Tuning a minibinder against a zinc- or iron-chelating domain-containing protein

The surface this binder covers on its target, a zinc- or iron-chelating domain-containing protein, is built from several helices and neighbouring cysteine-bearing loops, with nonpolar side chains lying among polar and charged ones. The binder has 63 residues and meets it mainly through its first and third helices. All structures and binding outcomes here are computed, not measured.

Target sequence: MPDLTEKQAKELAEVKAMVETKREKLGVKYDRYISRVVAVLRANNAAFETMTDEEIVELVRLVDVIGEESRGIMKKLGEYCMHCGWCCSQTNKIVVTKEDTERISRALKQKTEDLFIFDGQEWSMKKMRPCLWWNPKNGHCTIYNIRPQVCRLWPIAVNEIGQKMVHSVSQCSYAVMVLASKVIRYLQAPALK

Starting binder: NIYERQFERLLEKFPNRNNPRVRDLERRIERKRREGGDEEEFFMLLMELMFALLKNDGFRDDQ

The predicted pose of the binder on its target:
């Protein structure tokens, strides 16, 4: 076994603890998401042919919780979004910025309070599941070019400790592919970053 | 259904599908759509098709 430096061992232990926290919080939903990422990796990259499922699962879980690089990968992989509208139709609450409310209300020439709710601390969209601007016939957002900031970041989410992670949504092909690509990049050339 | 929408969008996004693997995956997905089969298998075929289509268009995931 190669020896890890004391710093490397501490960092690995911290990442493993983050994985266990996420697994406990999300349960079987997380397992389903990871399972789909593993299956995609195994089906589409020969590097994984000699690895066991358990080895790939562990690798994917570790890479998933390594933070901020997910946003950069997402920008390069925009071609993976199928514009199916899952996030627009199924999200329970979309928190928006005050700037979002002003920009959208002004563009649509509608009163802010007709579109958004302020609860004393934060703004959110008034109608969800589905979103008011989701067109169920084609899955598109009818205000795509002025959509809220959080919608522009999809599939990136902020976890409970402030880290930017990929949404663990197994139904979202974009979220699955972003994590799969992140894993491939870490496997192939971590030193070149 | 959301996965059928994903399939339709994938075909719209990549009109050039003259590739044996792509055609095979497309036919298998069509069969699963008609049969109403396992959701997981349907999703995985879609992901394989997406990889095949990106590769057919010259896209590389390390770019």
């Amino acid at each position: 076994m190669p020896d890890l430096t004391e710093k490397q061992a501490k960092e690995l232990a911290e990442v493993k603890a983050m994985v266990e926290t996420k697994r406990e919080k999300l349960g079987v939903k997380y397992d389903r998401y990871i399972s789909r990422v593993v299956a995609v990796l195994r089906a589409n990259n020969a590097a994984f042919e000699t690895m066991t499922d358990e080895e790939i699962v562990e690798l994917v879980r570790l890479v998933d919780v390594i933070g901020e690089e997910s946003r950069g990968i997402m920008k390069k992989l925009g071609e993976y979004c199928m514009h199916c509208g899952w996030c627009c139709s199924q999200t329970n609450k979309i928190v928006v910025t005050k700037e979002d409310t002003e920009r959208i209300s002004r563009a649509l020439k509608q009163k802010t309070e007709d579109l958004f709710i302020f609860d004393g601390q934060e703004w959110s969209m008034k109608k969800m599941r589905p979103c008011l601007w989701w067109n169920p016939k084609n899955g598109h957002c009818t205000i795509y070019n002025i959509r809220p900031q959080v919608c522009r970041l999809w599939p990136i989410a902020v976890n409970e400790i402030g880290q930017k992670m990929v949404h663990s949504v197994s139904q979202c092909s974009y979220a699955v592919m972003v994590l799969a690509s992140k894993v491939i990049r870490y496997l192939q050339a971590p030193a070149l970053k | 259904n959301i996965y059928e929408r994903q399939f339709e969008r994938l075909l719209e996004k990549f009109p050039n599908r003259n590739n044996p693997r792509v055609r095979d995956l497309e036919r298998r997905i069509e069969r699963k759509r008609r049969e109403g089969g396992d959701e997981e298998e349907f999703f995985m075929l879609l992901m394989e098709l997406m990889f095949a289509l990106l590769k057919n268009d010259g896209f590389r995931d390390d770019q």

Each step makes substitutions in the template, the best design so far, which is initially the starting binder.

Q: How does a variant with Tyr3→His and Met47→Thr stack up against the template?

A: Roughly level in predicted binding, so the template stays. In the first helix, His3 loses tyrosine's hydrogen bond to target Arg36. In the third, Thr47 still touches target Val40 and now hydrogen-bonds to Ser173, but no longer reaches Met177. Gains and losses may cancel.

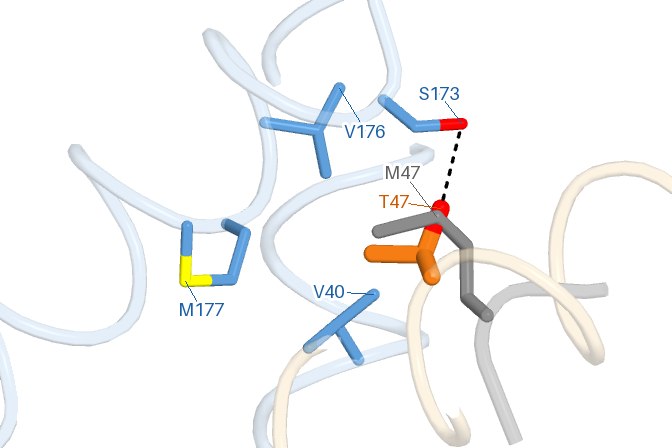
Met47→Thr, with the old side chain gray, the new one orange, and target Val40, Ser173, Val176 and Met177 blue. Dashes in these pictures mark polar contacts in a single prediction; the text counts only contacts that most of the models share.

Q: Suppose Lys13→Glu and Met47→Gly are introduced. What happens to binding?

A: It is predicted to weaken, and the variant cannot be placed reliably. Lys13, in the first helix, forms a salt bridge with target Glu79, which glutamate could repel. Glycine removes the side chain lying against target Val40, Ser173 and Met177, and tends to loosen helices. Either could be responsible.

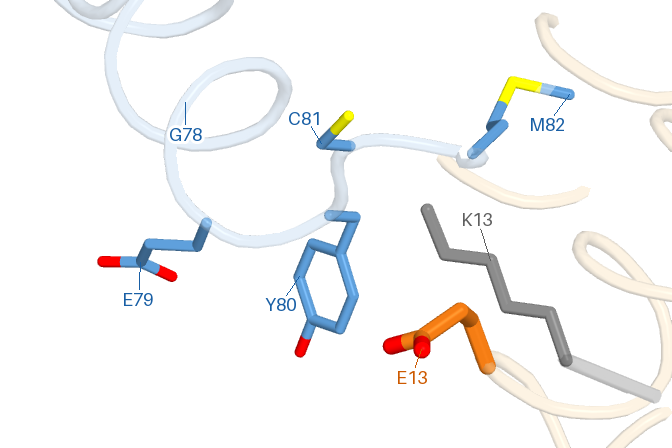
Lys13→Glu beside target Glu79, Tyr80, Cys81 and Met82.

Q: Would Gln6→Leu count as an affinity-maturing change?

A: No, it erodes predicted affinity, leaving no dependable bound model. From the first helix, Gln6 rests against target Met82 and Cys84 and hydrogen-bonds to the backbone of Gln171. Leucine cannot make that bond, which plausibly explains the loss.

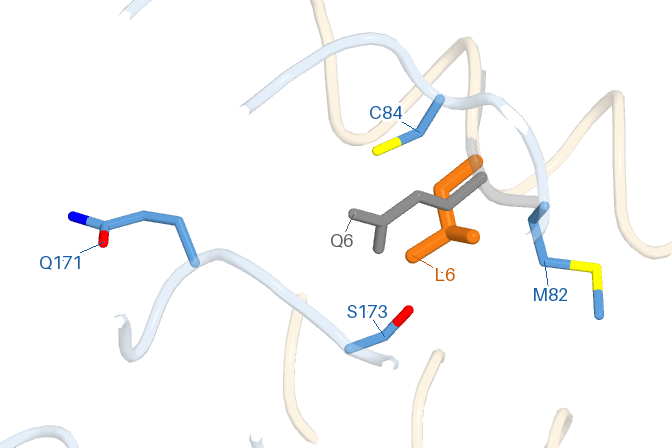
Gln6→Leu among target Met82, Cys84, Gln171 and Ser173.

Q: How does Phe51→Met compare with the template on binding?

A: Far ahead in the prediction, and it becomes the template. Phe51, in the third helix, lies against target Val40, Asn44 and Met177, whereas Met51 meets target Tyr80. Binder Glu39 also gains a salt bridge to target Arg32. A flexible chain may let the helix settle better than a rigid ring does.

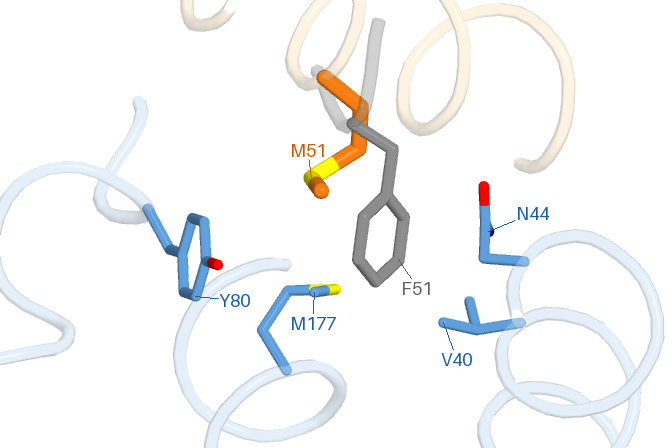
Phe51→Met with target Val40, Asn44, Tyr80 and Met177.

Q: If Phe43→Arg goes into the binder, what becomes of binding?

A: It is expected to weaken sharply, and the binder's placement becomes uncertain. The ring of Phe43, in the third helix, sits against target Arg36 and Val176. Arginine probably gives up that nonpolar fit while bringing two positive charges together.

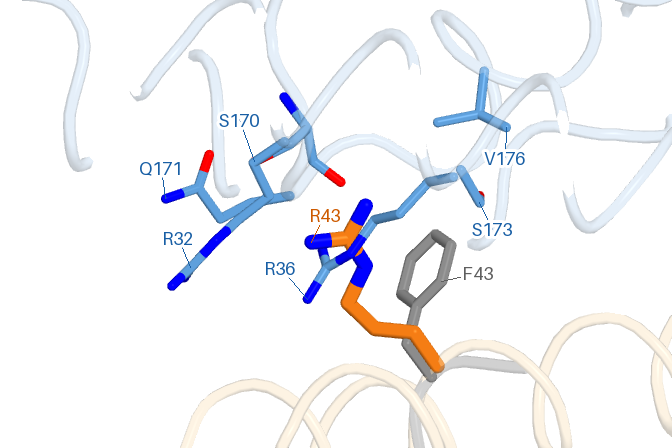
Phe43→Arg laid onto the earlier design's pose, near target Arg32, Arg36, Ser173 and Val176.

Q: Do Met47→Val and Asp61→Pro together mature affinity?

A: Yes, predicted affinity improves, and both join the template. Val47 keeps the contacts with target Ser173 and Met177 and adds Val40. In the binder's tail, Asp61 hydrogen-bonds to target Tyr80; Pro61 instead nestles against target Leu77, Met177 and Ser181, its backbone hydrogen-bonding to Arg185. Binder Gln6 also gains hydrogen bonds to target Ser173. The added packing may help, but neither substitution can be credited alone.

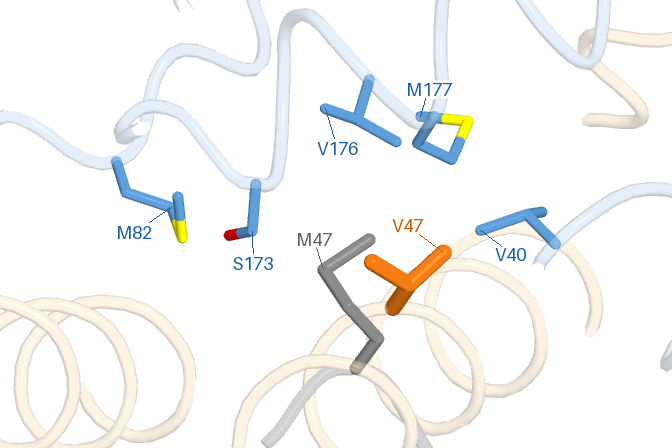
Met47→Val facing target Val40, Ser173, Val176 and Met177.

Q: Where does Phe43→Tyr stand relative to the template?

A: Far behind in predicted binding. Tyr43 keeps contact with target Arg36 but loses Ser173 and Val176, and binder Gln6 loses its bonds to target Ser173. Taken with the arginine result, this suggests a snug site that tolerates neither extra length nor a polar tip.

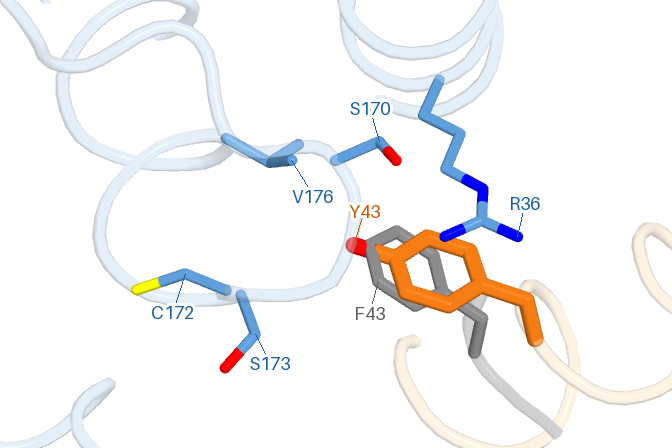
Phe43→Tyr near target Arg36, Ser173 and Val176.

Q: Suppose the binder carries Gln6→Glu. How does binding respond?

A: It is predicted to fall steeply. Glu6 still touches target Met82 and Cys84 and bonds to the Ser173 side chain, but the hydrogen bonds to the Gln171 and Ser173 backbone disappear. Glutamine's amide can both donate and accept, while charged glutamate only accepts and is likely costly to bury.

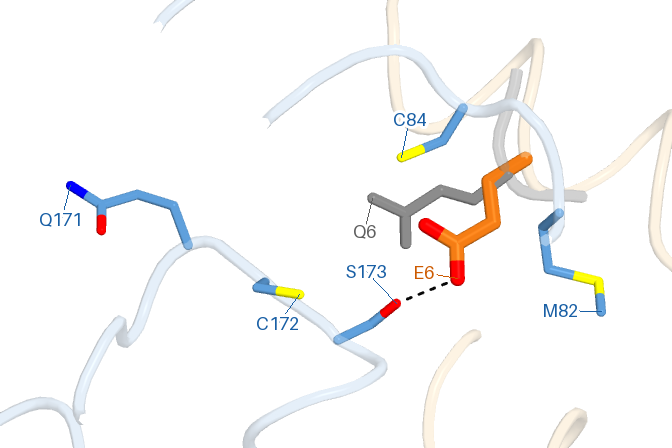
Gln6→Glu amid target Met82, Cys84, Gln171 and Ser173.

Q: Would Met44→Phe with Asp62→Pro be considered affinity-maturing?

A: No, computed affinity erodes badly. In the third helix, Phe44 retains target Ala39 but trades Val40 for Ala43. In the tail, Asp62 lies against target Ser181 and Ile184, while Pro62 only grazes target Ile73 and Lys76. Binder Val47 and Pro61 lose contacts too. Crowding by the ring or a redirected tail could each contribute.

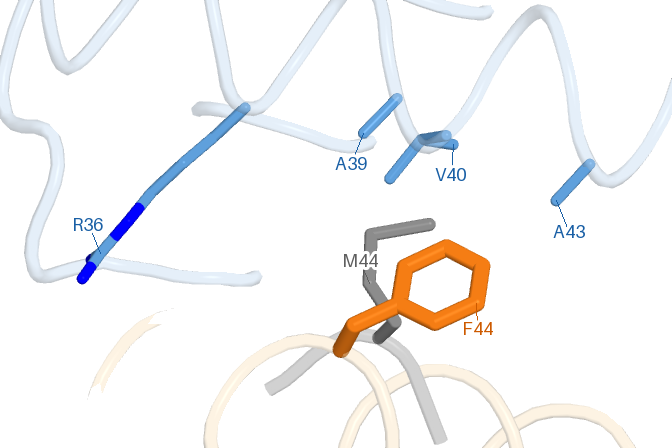
Met44→Phe opposite target Arg36, Ala39, Val40 and Ala43.

Q: How does the pairing of Arg9→Gln and Phe59→Asn measure up?

A: It trails the template in modelled binding. Arg9, in the first helix, spans target Met82, His83, Cys84 and His140, hydrogen-bonding to His140 and the backbone of His83 and Asn138. Gln9 merely rests on target His83. In the tail, Phe59 covers target Ile73, Lys76, Leu77 and Tyr80, whereas Asn59 finds no lasting partner. Both losses may matter.

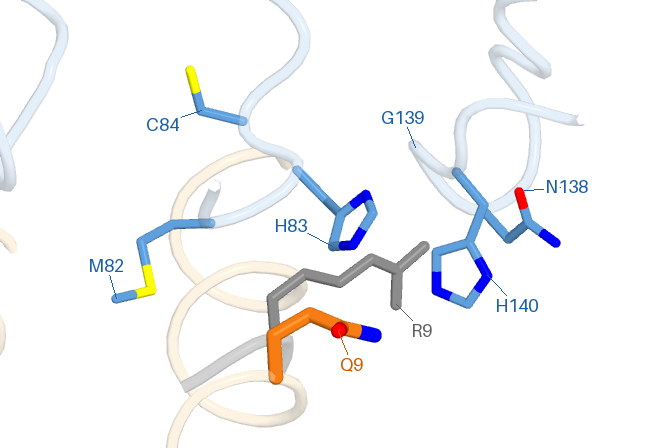
Arg9→Gln beside target Met82, His83, Cys84, Asn138 and His140.

Q: What happens to binding if Met44→Val is introduced?

A: It is predicted to improve, and Val44 enters the template. Methionine touches target Ala39 and Val40, and valine only Ala39, so the contacts do not explain the gain. A compact side chain may fit more easily between the helices, which would be consistent with the phenylalanine variant.

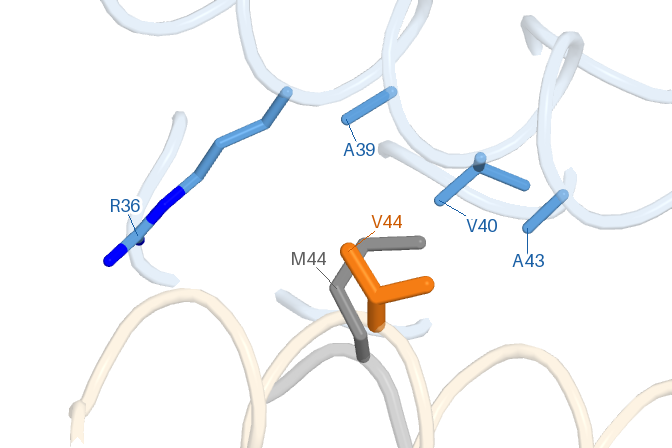
Met44→Val opposite target Arg36, Ala39, Val40 and Ala43.

Q: Is Phe59→Trp an affinity-maturing substitution?

A: No, predicted affinity drops. Where phenylalanine lies firmly against target Ile73, Lys76, Leu77 and Tyr80, tryptophan only brushes Gly72, Ile73, Lys76 and Ser181. Binder Asp62 also loses target Ile184. The larger ring seems unable to seat itself on this patch.

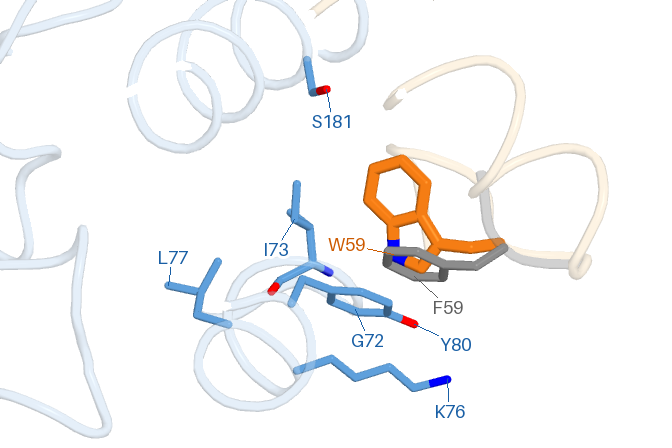
Phe59→Trp with target Ile73, Lys76, Leu77 and Tyr80.

Q: How does Glu48→Ala fare against the template?

A: It falls behind in predicted binding. Glu48, in the third helix, leans on target Ala43, while alanine just skims target Asn44. Contacts shift elsewhere, with binder Ile2 and Arg5 both leaving target Cys84, so the longer side chain may help set the binder's angle.

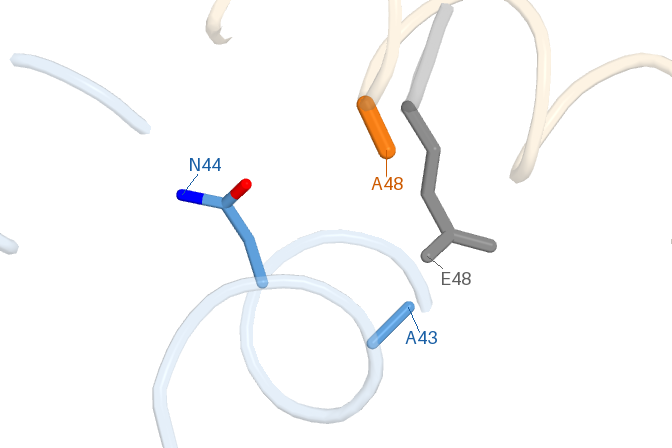
Glu48→Ala next to target Ala43 and Asn44.

Q: Suppose Gln6→Glu and Phe59→Trp arrive together. What does binding do?

A: It is expected to weaken. Glu6 again lacks the backbone bonds to target Gln171 and Ser173, and here loses Cys84 too. Trp59 holds target Ile73 and Lys76 but gives up Leu77 and Tyr80. Each substitution is unfavorable separately, and combining them restores neither set of contacts.

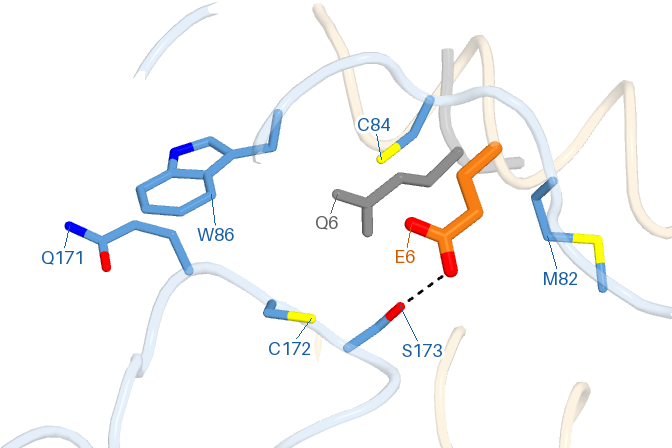
Gln6→Glu with target Met82, Cys84, Trp86, Gln171 and Ser173.

Q: Would Glu48→Tyr mature affinity?

A: No, predicted affinity falls heavily, and no trustworthy bound arrangement emerges. A bulky ring may not fit where glutamate meets target Ala43. Since small alanine also fares worse, bulk cannot be the whole explanation at this position.

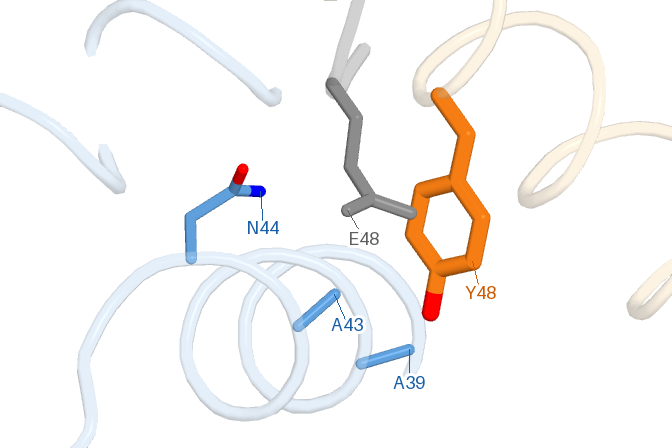
Glu48→Tyr near target Ala39, Ala43 and Asn44.

Q: How does a variant with Arg5→Asn and Leu46→Ala stack up?

A: Behind the template in computed binding. Arg5, in the first helix, reaches target Cys84 and Gly139, but Asn5 makes no stable contact. Leu46, in the third, meets target Ser173, while Ala46 scarcely reaches target Met82. Shortening either side chain could account for the decline.

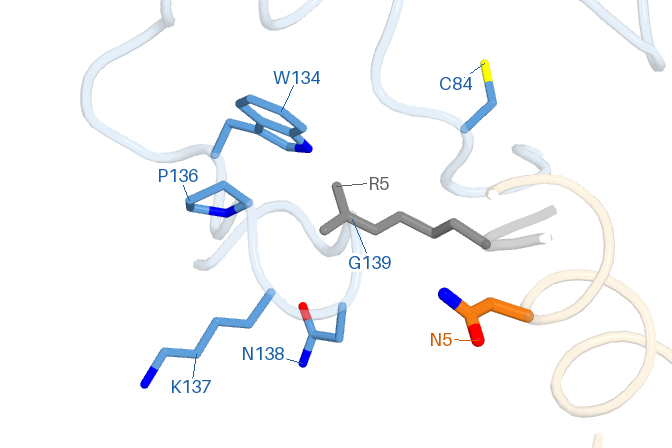
Arg5→Asn beside target Cys84, Lys137, Asn138 and Gly139.

The best design carries Met44→Val, Met47→Val, Phe51→Met and Asp61→Pro. It is predicted to bind far better than the starting binder, and its interface is modelled with confidence.

Final binder: NIYERQFERLLEKFPNRNNPRVRDLERRIERKRREGGDEEEFFVLLVELMMALLKNDGFRPDQ

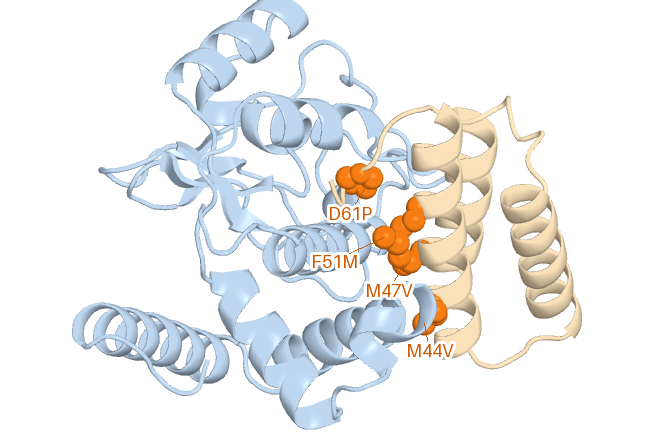
The whole final complex, with the target pale blue, the binder pale orange and side chains that differ from the start as orange spheres.

Along the binder's first helix, the predictions favor polar side chains that both pack and hydrogen-bond. Gln6 is the clearest case, bonding to target Gln171 and Ser173, and neither leucine nor glutamate replaces it. Long Arg5, Arg9 and Lys13 also reach the target, though each is changed only alongside another residue.

On the third helix, the predictions favor nonpolar side chains of fitting size: Phe43 against target Arg36 and Val176, compact Val44 against target Ala39, and flexible Met51, which ends up against target Asn44 and Met177. Beside these, Glu48 is preferred to alanine or tyrosine. Val47 and the tail's Pro61, both touching target Met177, are supported as a pair, and Phe59 suits the patch around target Leu77 and Tyr80.

The models argue against tyrosine or arginine at binder position 43, phenylalanine at 51 and tryptophan at 59. This surface appears to reward matching shape and hydrogen bonds more than added bulk.